User: The target is a DUF2283 domain-containing protein from Methanococcoides.

Target sequence: MSGRKGNRESGEHDYDSLNDTFYTYINGRKYNSSLILGDIILDLNEDNELVGFEILDASKRFGISKHELLTPIELVYDISISNGKLIVSLKLTVMKRNHPLARSISVTGANDMNLSPSSSTFALA

Starting nanobody, numbered sequentially along the chain: DVQLQASGGGSVQAGGSLRLSCVASQNINSIPTMGWYRQVPGSQRERVALISKDGTLYAGSVEGRFTISRDNAKNSIYLQMNNLKPEDSAVYYCRANKRRFYWGQGTQVTVSS

Here is the predicted structure of the unmutated complex.
Amino acid sequence: MSGRKGNRESGEHDYDSLNDTFYTYINGRKYNSSLILGDIILDLNEDNELVGFEILDASKRFGISKHELLTPIELVYDISISNGKLIVSLKLTVMKRNHPLARSISVTGANDMNLSPSSSTFALA
Amino acid sequence: DVQLQASGGGSVQAGGSLRLSCVASQNINSIPTMGWYRQVPGSQRERVALISKDGTLYAGSVEGRFTISRDNAKNSIYLQMNNLKPEDSAVYYCRANKRRFYWGQGTQVTVSS
Repeated sequence: MSGRKGNRESGEHDYDSLNDTFYTYINGRKYNSSLILGDIILDLNEDNELVGFEILDASKRFGISKHELLTPIELVYDISISNGKLIVSLKLTVMKRNHPLARSISVTGANDMNLSPSSSTFALA
Repeated sequence: DVQLQASGGGSVQAGGSLRLSCVASQNINSIPTMGWYRQVPGSQRERVALISKDGTLYAGSVEGRFTISRDNAKNSIYLQMNNLKPEDSAVYYCRANKRRFYWGQGTQVTVSS
């Protein structure tokens, strides 16, 4: 059985190191709405497909230094639904001294926007 | 580019109220998130509240006292600040996130005991 995750999308990013907010988005998708799940904000288009993520307190949340967050490589996400609740998992890979460093976080919340399960990779470098 | 103009700061006694306003140069329905940050001299800017079309987020220190809101017709967000304390004294900045981060000029809030 193959793992059917990891479609690869071309992404962009910005990191506000002063306020520790990591922002990533997929080119060519038009923003419509946002779902706030604690420190993770999902930006969605009109079809409720991912436009991007806003991750608050990103260095603290991921356990990655602010300096390393300036050189992200990719963000892998998985959105799953269990008993009507969303589970959003993110794995961020950054470059640390010419070696990749990956860290994962997750958050759960209400599926107020009736999102479908999905997973993909934002290629950031 | 998003231009932001903040206003409504001032001086009040502890326990008083103020309402901050921030006007955006674009339709705020096209701006994923906006919010209020504050900064005292010598410290980093800290997040006070965020708002999107569909939700809000508050710092724990202001929850229950501050309310962020939107007015789409005026392309504005507001911060209603009630039961103000001296530790709320700061320059307050409006921020918008649209592919990158945009900041307004600050408005001073001073709360005296």

All structures and binding changes here are computational predictions, and none is confirmed by measurement.

What does I31F in the binder's CDR1 do?

Reply: The swap is computed to be roughly neutral, so the starting design remains the reference. I31 only grazes target Y31, and the larger phenylalanine does no more.

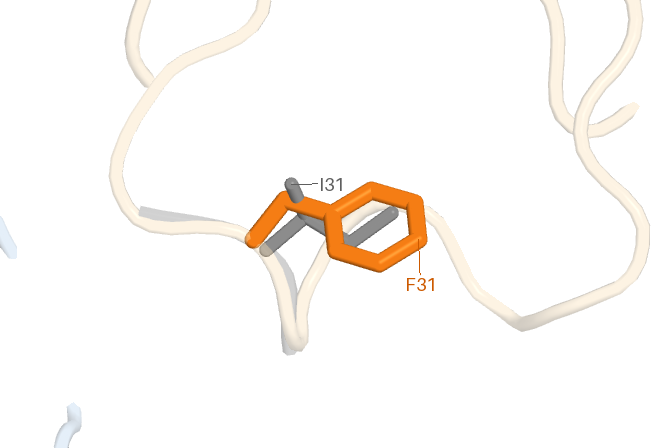
I31F, with the old side chain gray and the new one orange; target residues are blue in these close-ups, but none is near enough to appear here. The close-ups each come from a single predicted structure, whose polar contacts are dashed; the description keeps to bonds found in a majority of the models.

User: How about R99W in CDR3?

Reply: This is computed to be favorable and becomes the reference. R99 lies against target Y25 and hydrogen-bonds to it, while its backbone bonds to target Y23. Tryptophan gives up those bonds but rests against target Y23, Y25, Y31 and V51. That patch of rings and a valine probably suits a large nonpolar side chain better than a charged one.

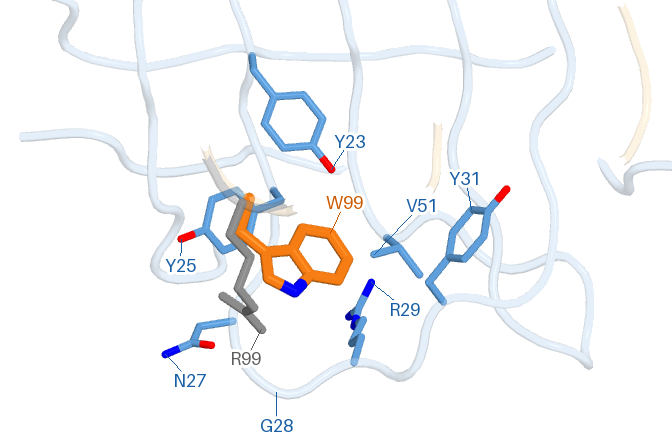
R99W among target Y23, Y25, Y31 and V51.

User: What happens with S52I in CDR2?

Reply: S52I is also computed to be favorable, and it joins R99W in the reference. Serine hardly reaches target S34 and I36, whereas isoleucine sits against S34, L35 and I36, plausibly covering a hydrophobic stretch of strand. Other contacts shift too. Binder D54 loses its hydrogen bond to the target S34 backbone, while binder R95 gains a salt bridge to target D16 and the W99 backbone bonds to target Y23.

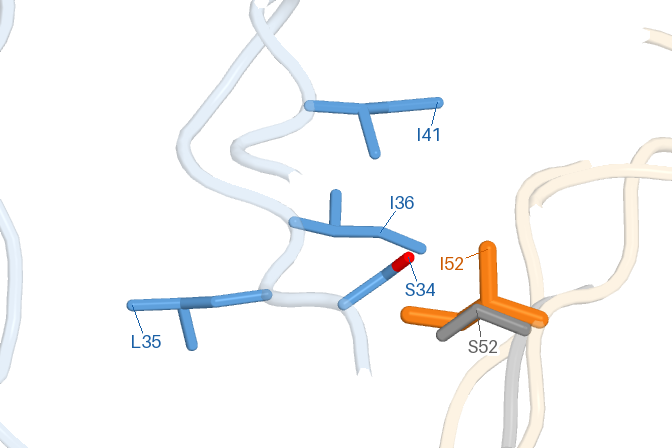
S52I beside target S34, L35, I36 and I41.

User: And G55W, in the same loop?

Reply: That design is computed to be unfavorable and is set aside. Tryptophan makes real contact with target I36, which glycine only brushes. However, binder I52 trades target S34 and L35 for I41, and binder R47 leaves target L56. The bulky ring may displace the loop, or the loop may need glycine's flexibility.

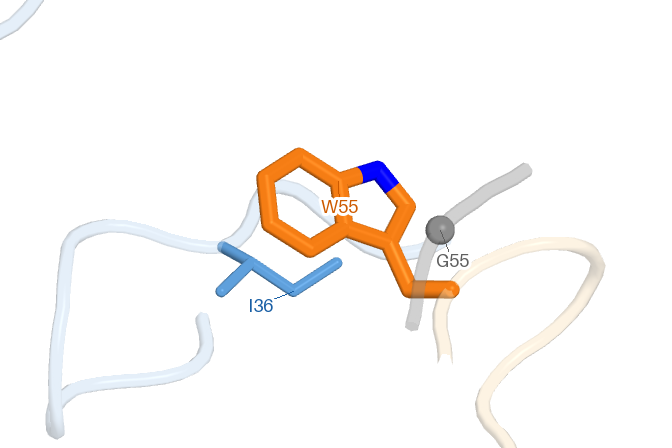
G55W next to target I36.

User: What about P32V in CDR1?

Reply: It is computed to be strongly unfavorable, so proline stays. Both residues lie against target Y31, and the losses appear elsewhere: binder I52 leaves target L35, F101 leaves target Y15, and W99 loses its backbone bond to target Y23. Proline's rigidity may hold CDR1 in a shape that lets the neighboring loops settle.

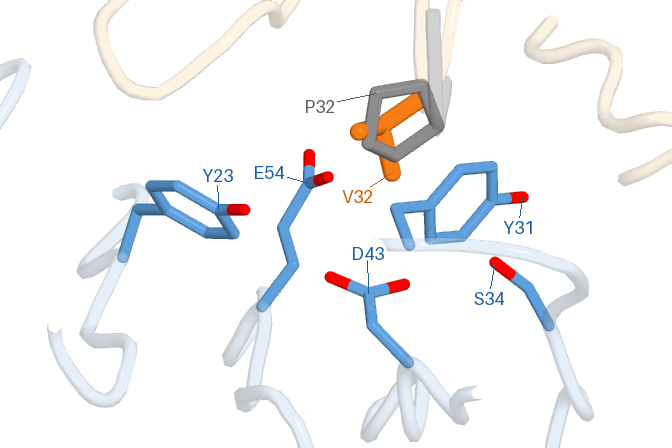
P32V with target Y23, Y31, S34, D43 and E54.

User: Suppose I52L in CDR2 and K98R in CDR3 are made together?

Reply: The pair is computed to be very unfavorable, and neither is kept. Leucine retains target S34 and I36 but touches I41 in place of L35. Binder K98 skims target Y23, while arginine finds no lasting partner. Binder W99 also loses target Y31, V51 and its backbone bond to Y23. Both swaps are chemically conservative, and the cost cannot be assigned to either alone.

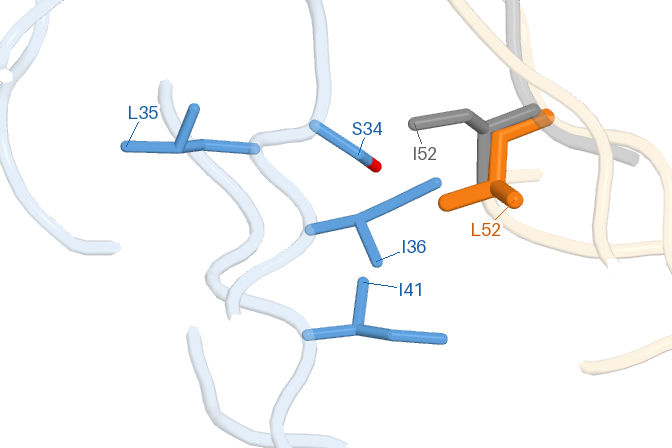
I52L near target S34, L35, I36 and I41.

User: How does T33K in CDR1 fare?

Reply: This swap is computed to be highly unfavorable and is dropped. T33 hydrogen-bonds to target E54, and with lysine the binder has no reliably predicted placement. Lysine could in principle pair with glutamate, but it may be too long for a spot where a short hydroxyl side chain fits.

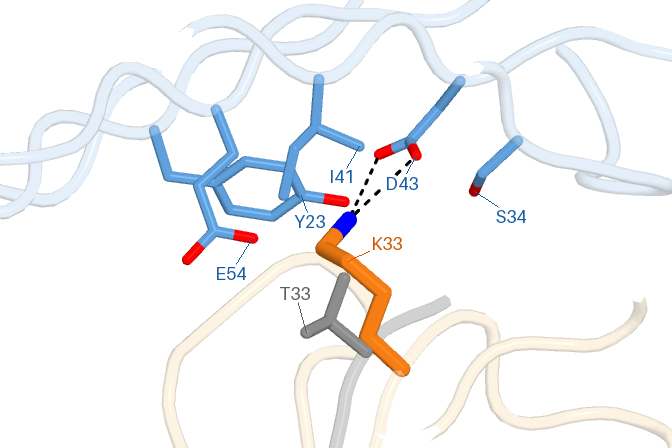
T33K with target Y23, S34, I41, D43 and E54.

User: What does R100F do in CDR3?

Reply: R100F is computed to be unfavorable, leaving the reference unchanged. Arginine makes only glancing contact with target D14 and Y23. Phenylalanine settles against D14, but binder W103 loses target N19. A nonpolar ring may be a poorer neighbor for that aspartate than a positive charge is.

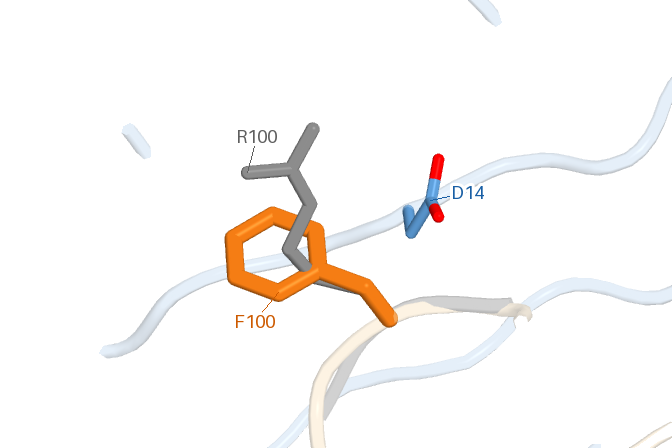
R100F beside target D14.

User: And R100M?

Reply: Methionine is likewise computed to be unfavorable, so R100 stays. It grazes target D14 and Y23 just as arginine does, so the contacts do not explain the result. Both replacements remove a positive charge near D14, which suggests a longer-range electrostatic role for arginine.

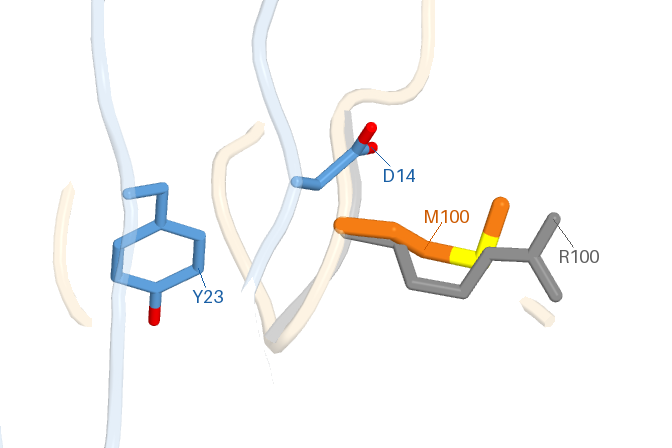
R100M near target D14 and Y23.

User: What about T56A in CDR2 together with N97L in CDR3?

Reply: Together they are computed to be favorable, and both enter the reference alongside R99W and S52I. At binder position 56, threonine and alanine alike only brush target I36. N97 touches target Y23 and hydrogen-bonds to target E54, while leucine lies against both without that bond. The salt bridge from binder R95 to target D16 also goes, as does the W99 backbone bond to target Y23. Nonpolar contact at 97 may outweigh these losses, but neither swap is tested alone.

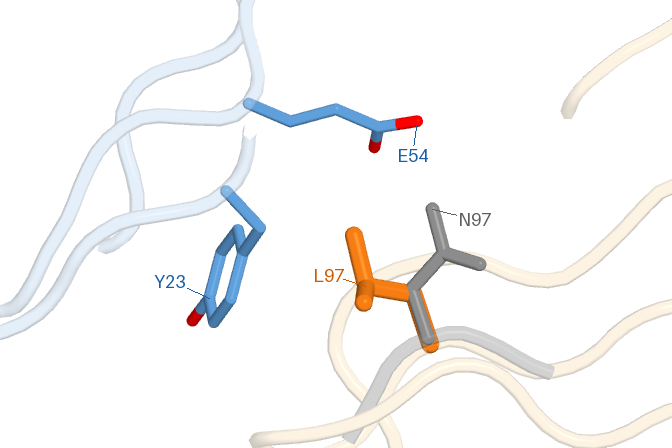
N97L with target Y23 and E54.

User: Back at binder position 52, what does I52Q do?

Reply: It is computed to be strongly unfavorable and is not carried forward. Isoleucine covers target S34, L35 and I36, whereas the glutamine design has no dependable binding orientation. A polar amide is probably a poor match for that largely hydrophobic surface.

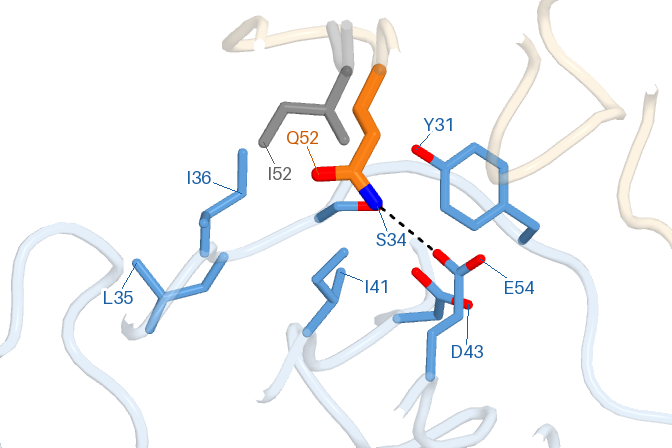
I52Q with target residues including S34, L35, I36 and I41.

User: And I52D?

Reply: Aspartate, too, is computed to be very unfavorable, so I52 remains. Again the prediction gives no trustworthy placement to compare with isoleucine's contacts. Burying a carboxylate against target L35 and I36 would cost it its surrounding water, likely with nothing to compensate.

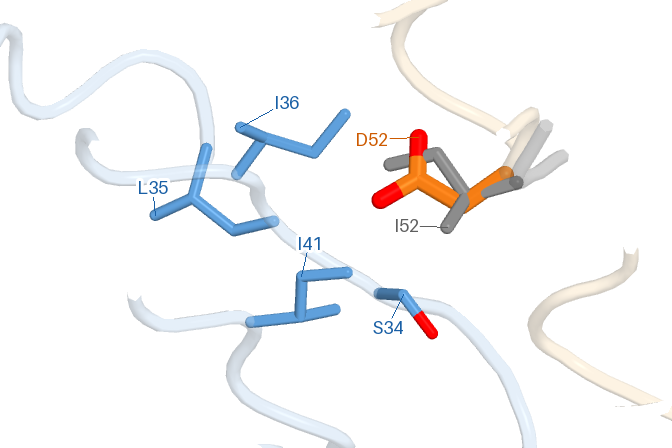
I52D laid onto the reference's pose, beside target S34, L35, I36 and I41.

User: What does T33K do now that the reference carries A56 and L97?

Reply: Once more it is computed to be highly unfavorable and is discarded. The reference has the hydrogen bond from T33 to target E54, and the lysine design again lacks a convincing bound arrangement. The problem therefore seems independent of whether binder position 97 holds asparagine or leucine.

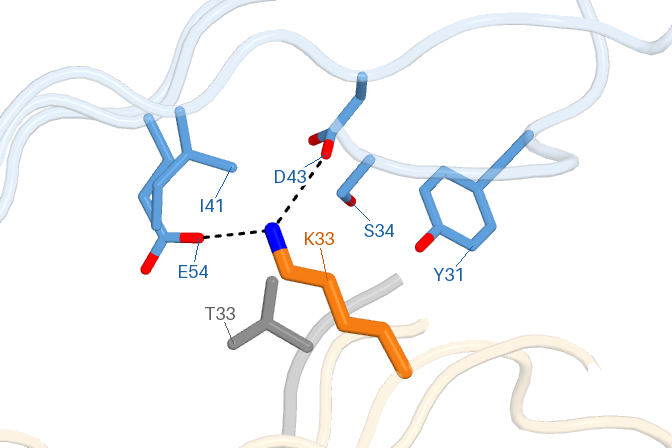
T33K with target Y31, S34, I41, D43 and E54.

User: How about W99M in CDR3?

Reply: The change is computed to be about neutral, and the reference keeps W99. Tryptophan here touches target Y23, Y25 and V51, while methionine retains only Y25. The smaller footprint does not explain the tie. It suggests that nonpolar contact with Y25 matters more than having an aromatic ring.

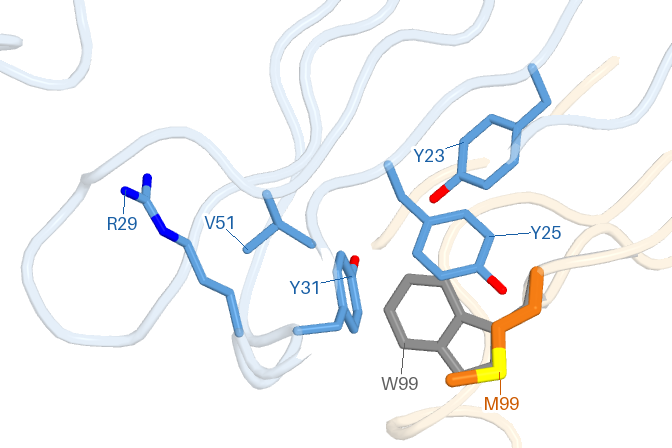
W99M among target Y23, Y25, R29, Y31 and V51.

User: What if I31V in CDR1 is combined with L97I in CDR3?

Reply: That combination is computed to be strongly unfavorable, and neither swap is adopted. Valine skims target Y31 as isoleucine does. At 97, isoleucine keeps target Y23 but loses leucine's contact with E54, and binder W99 leaves target V51. Branching closer to the backbone may fit poorly at 97, though a contribution from I31V cannot be excluded.

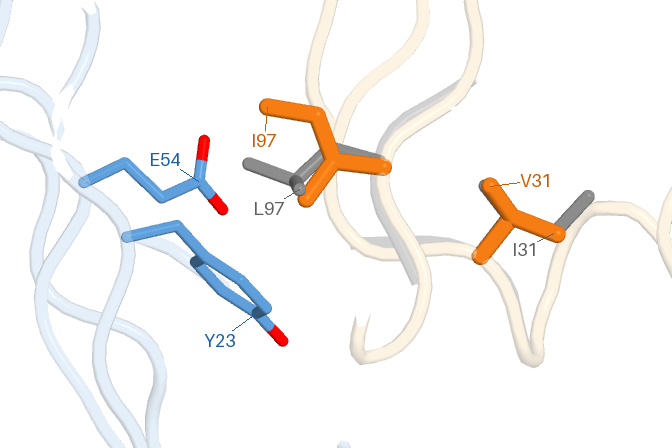
The L97I and I31V design, with target Y23 and E54.

User: What does L57E do in CDR2?

Reply: L57E is computed to be very unfavorable, so leucine is retained. L57 rests on target I36, whereas glutamate makes no stable contact, and binder I52 loses target L35. Binder R95 regains its salt bridge to target D16, evidently without making up the difference. A charge seems ill suited to this hydrophobic patch.

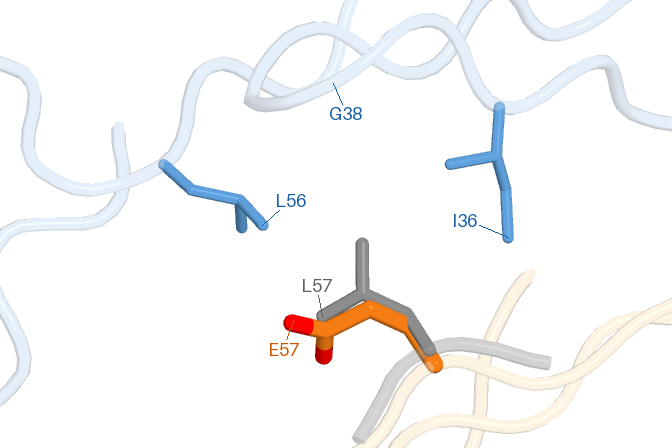
L57E near target I36, G38 and L56.

User: Which design is best overall?

Reply: The one carrying S52I, T56A, N97L and R99W. Its binding is computed to be far more favorable than the starting design's, and its interface is predicted with confidence.

Final sequence: DVQLQASGGGSVQAGGSLRLSCVASQNINSIPTMGWYRQVPGSQRERVALIIKDGALYAGSVEGRFTISRDNAKNSIYLQMNNLKPEDSAVYYCRALKWRFYWGQGTQVTVSS

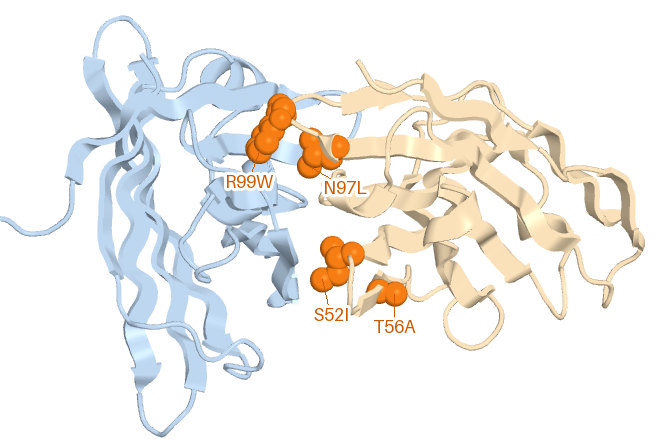
The final complex, with the target pale blue, the binder pale orange and the side chains that differ from the start as orange spheres.

User: What does this target want from a binder?

Reply: The predictions favor nonpolar side chains over two areas. On the target strand from S34 to I36, they favor isoleucine at binder position 52, with L57 also covering target I36. Around target Y23 and Y25, they favor tryptophan or methionine at 99. Leucine at 97 fits alongside, though its support comes only from paired swaps.

Target E54 takes a hydrogen bond from the short binder T33 and a salt bridge from R95. Binder P32 meets target Y31 and D43, and the predictions favor keeping it, along with G55 and the positive R100.

Other modelled contacts are untested by swaps. Binder F101 spans target D14, Y15, D16, T21 and Y23, binder R47 and L50 meet target L56, and binder Y37 touches target N19. Binder Q44 and K53 bond to the backbone of target L18 and N32, respectively.

The predictions disfavor glutamine or aspartate at binder position 52, glutamate at 57, lysine at 33, valine at 32, tryptophan at 55 and nonpolar replacements at 100. Even conservative swaps call for caution, since both pairs that exchange leucine and isoleucine are computed to be strongly unfavorable.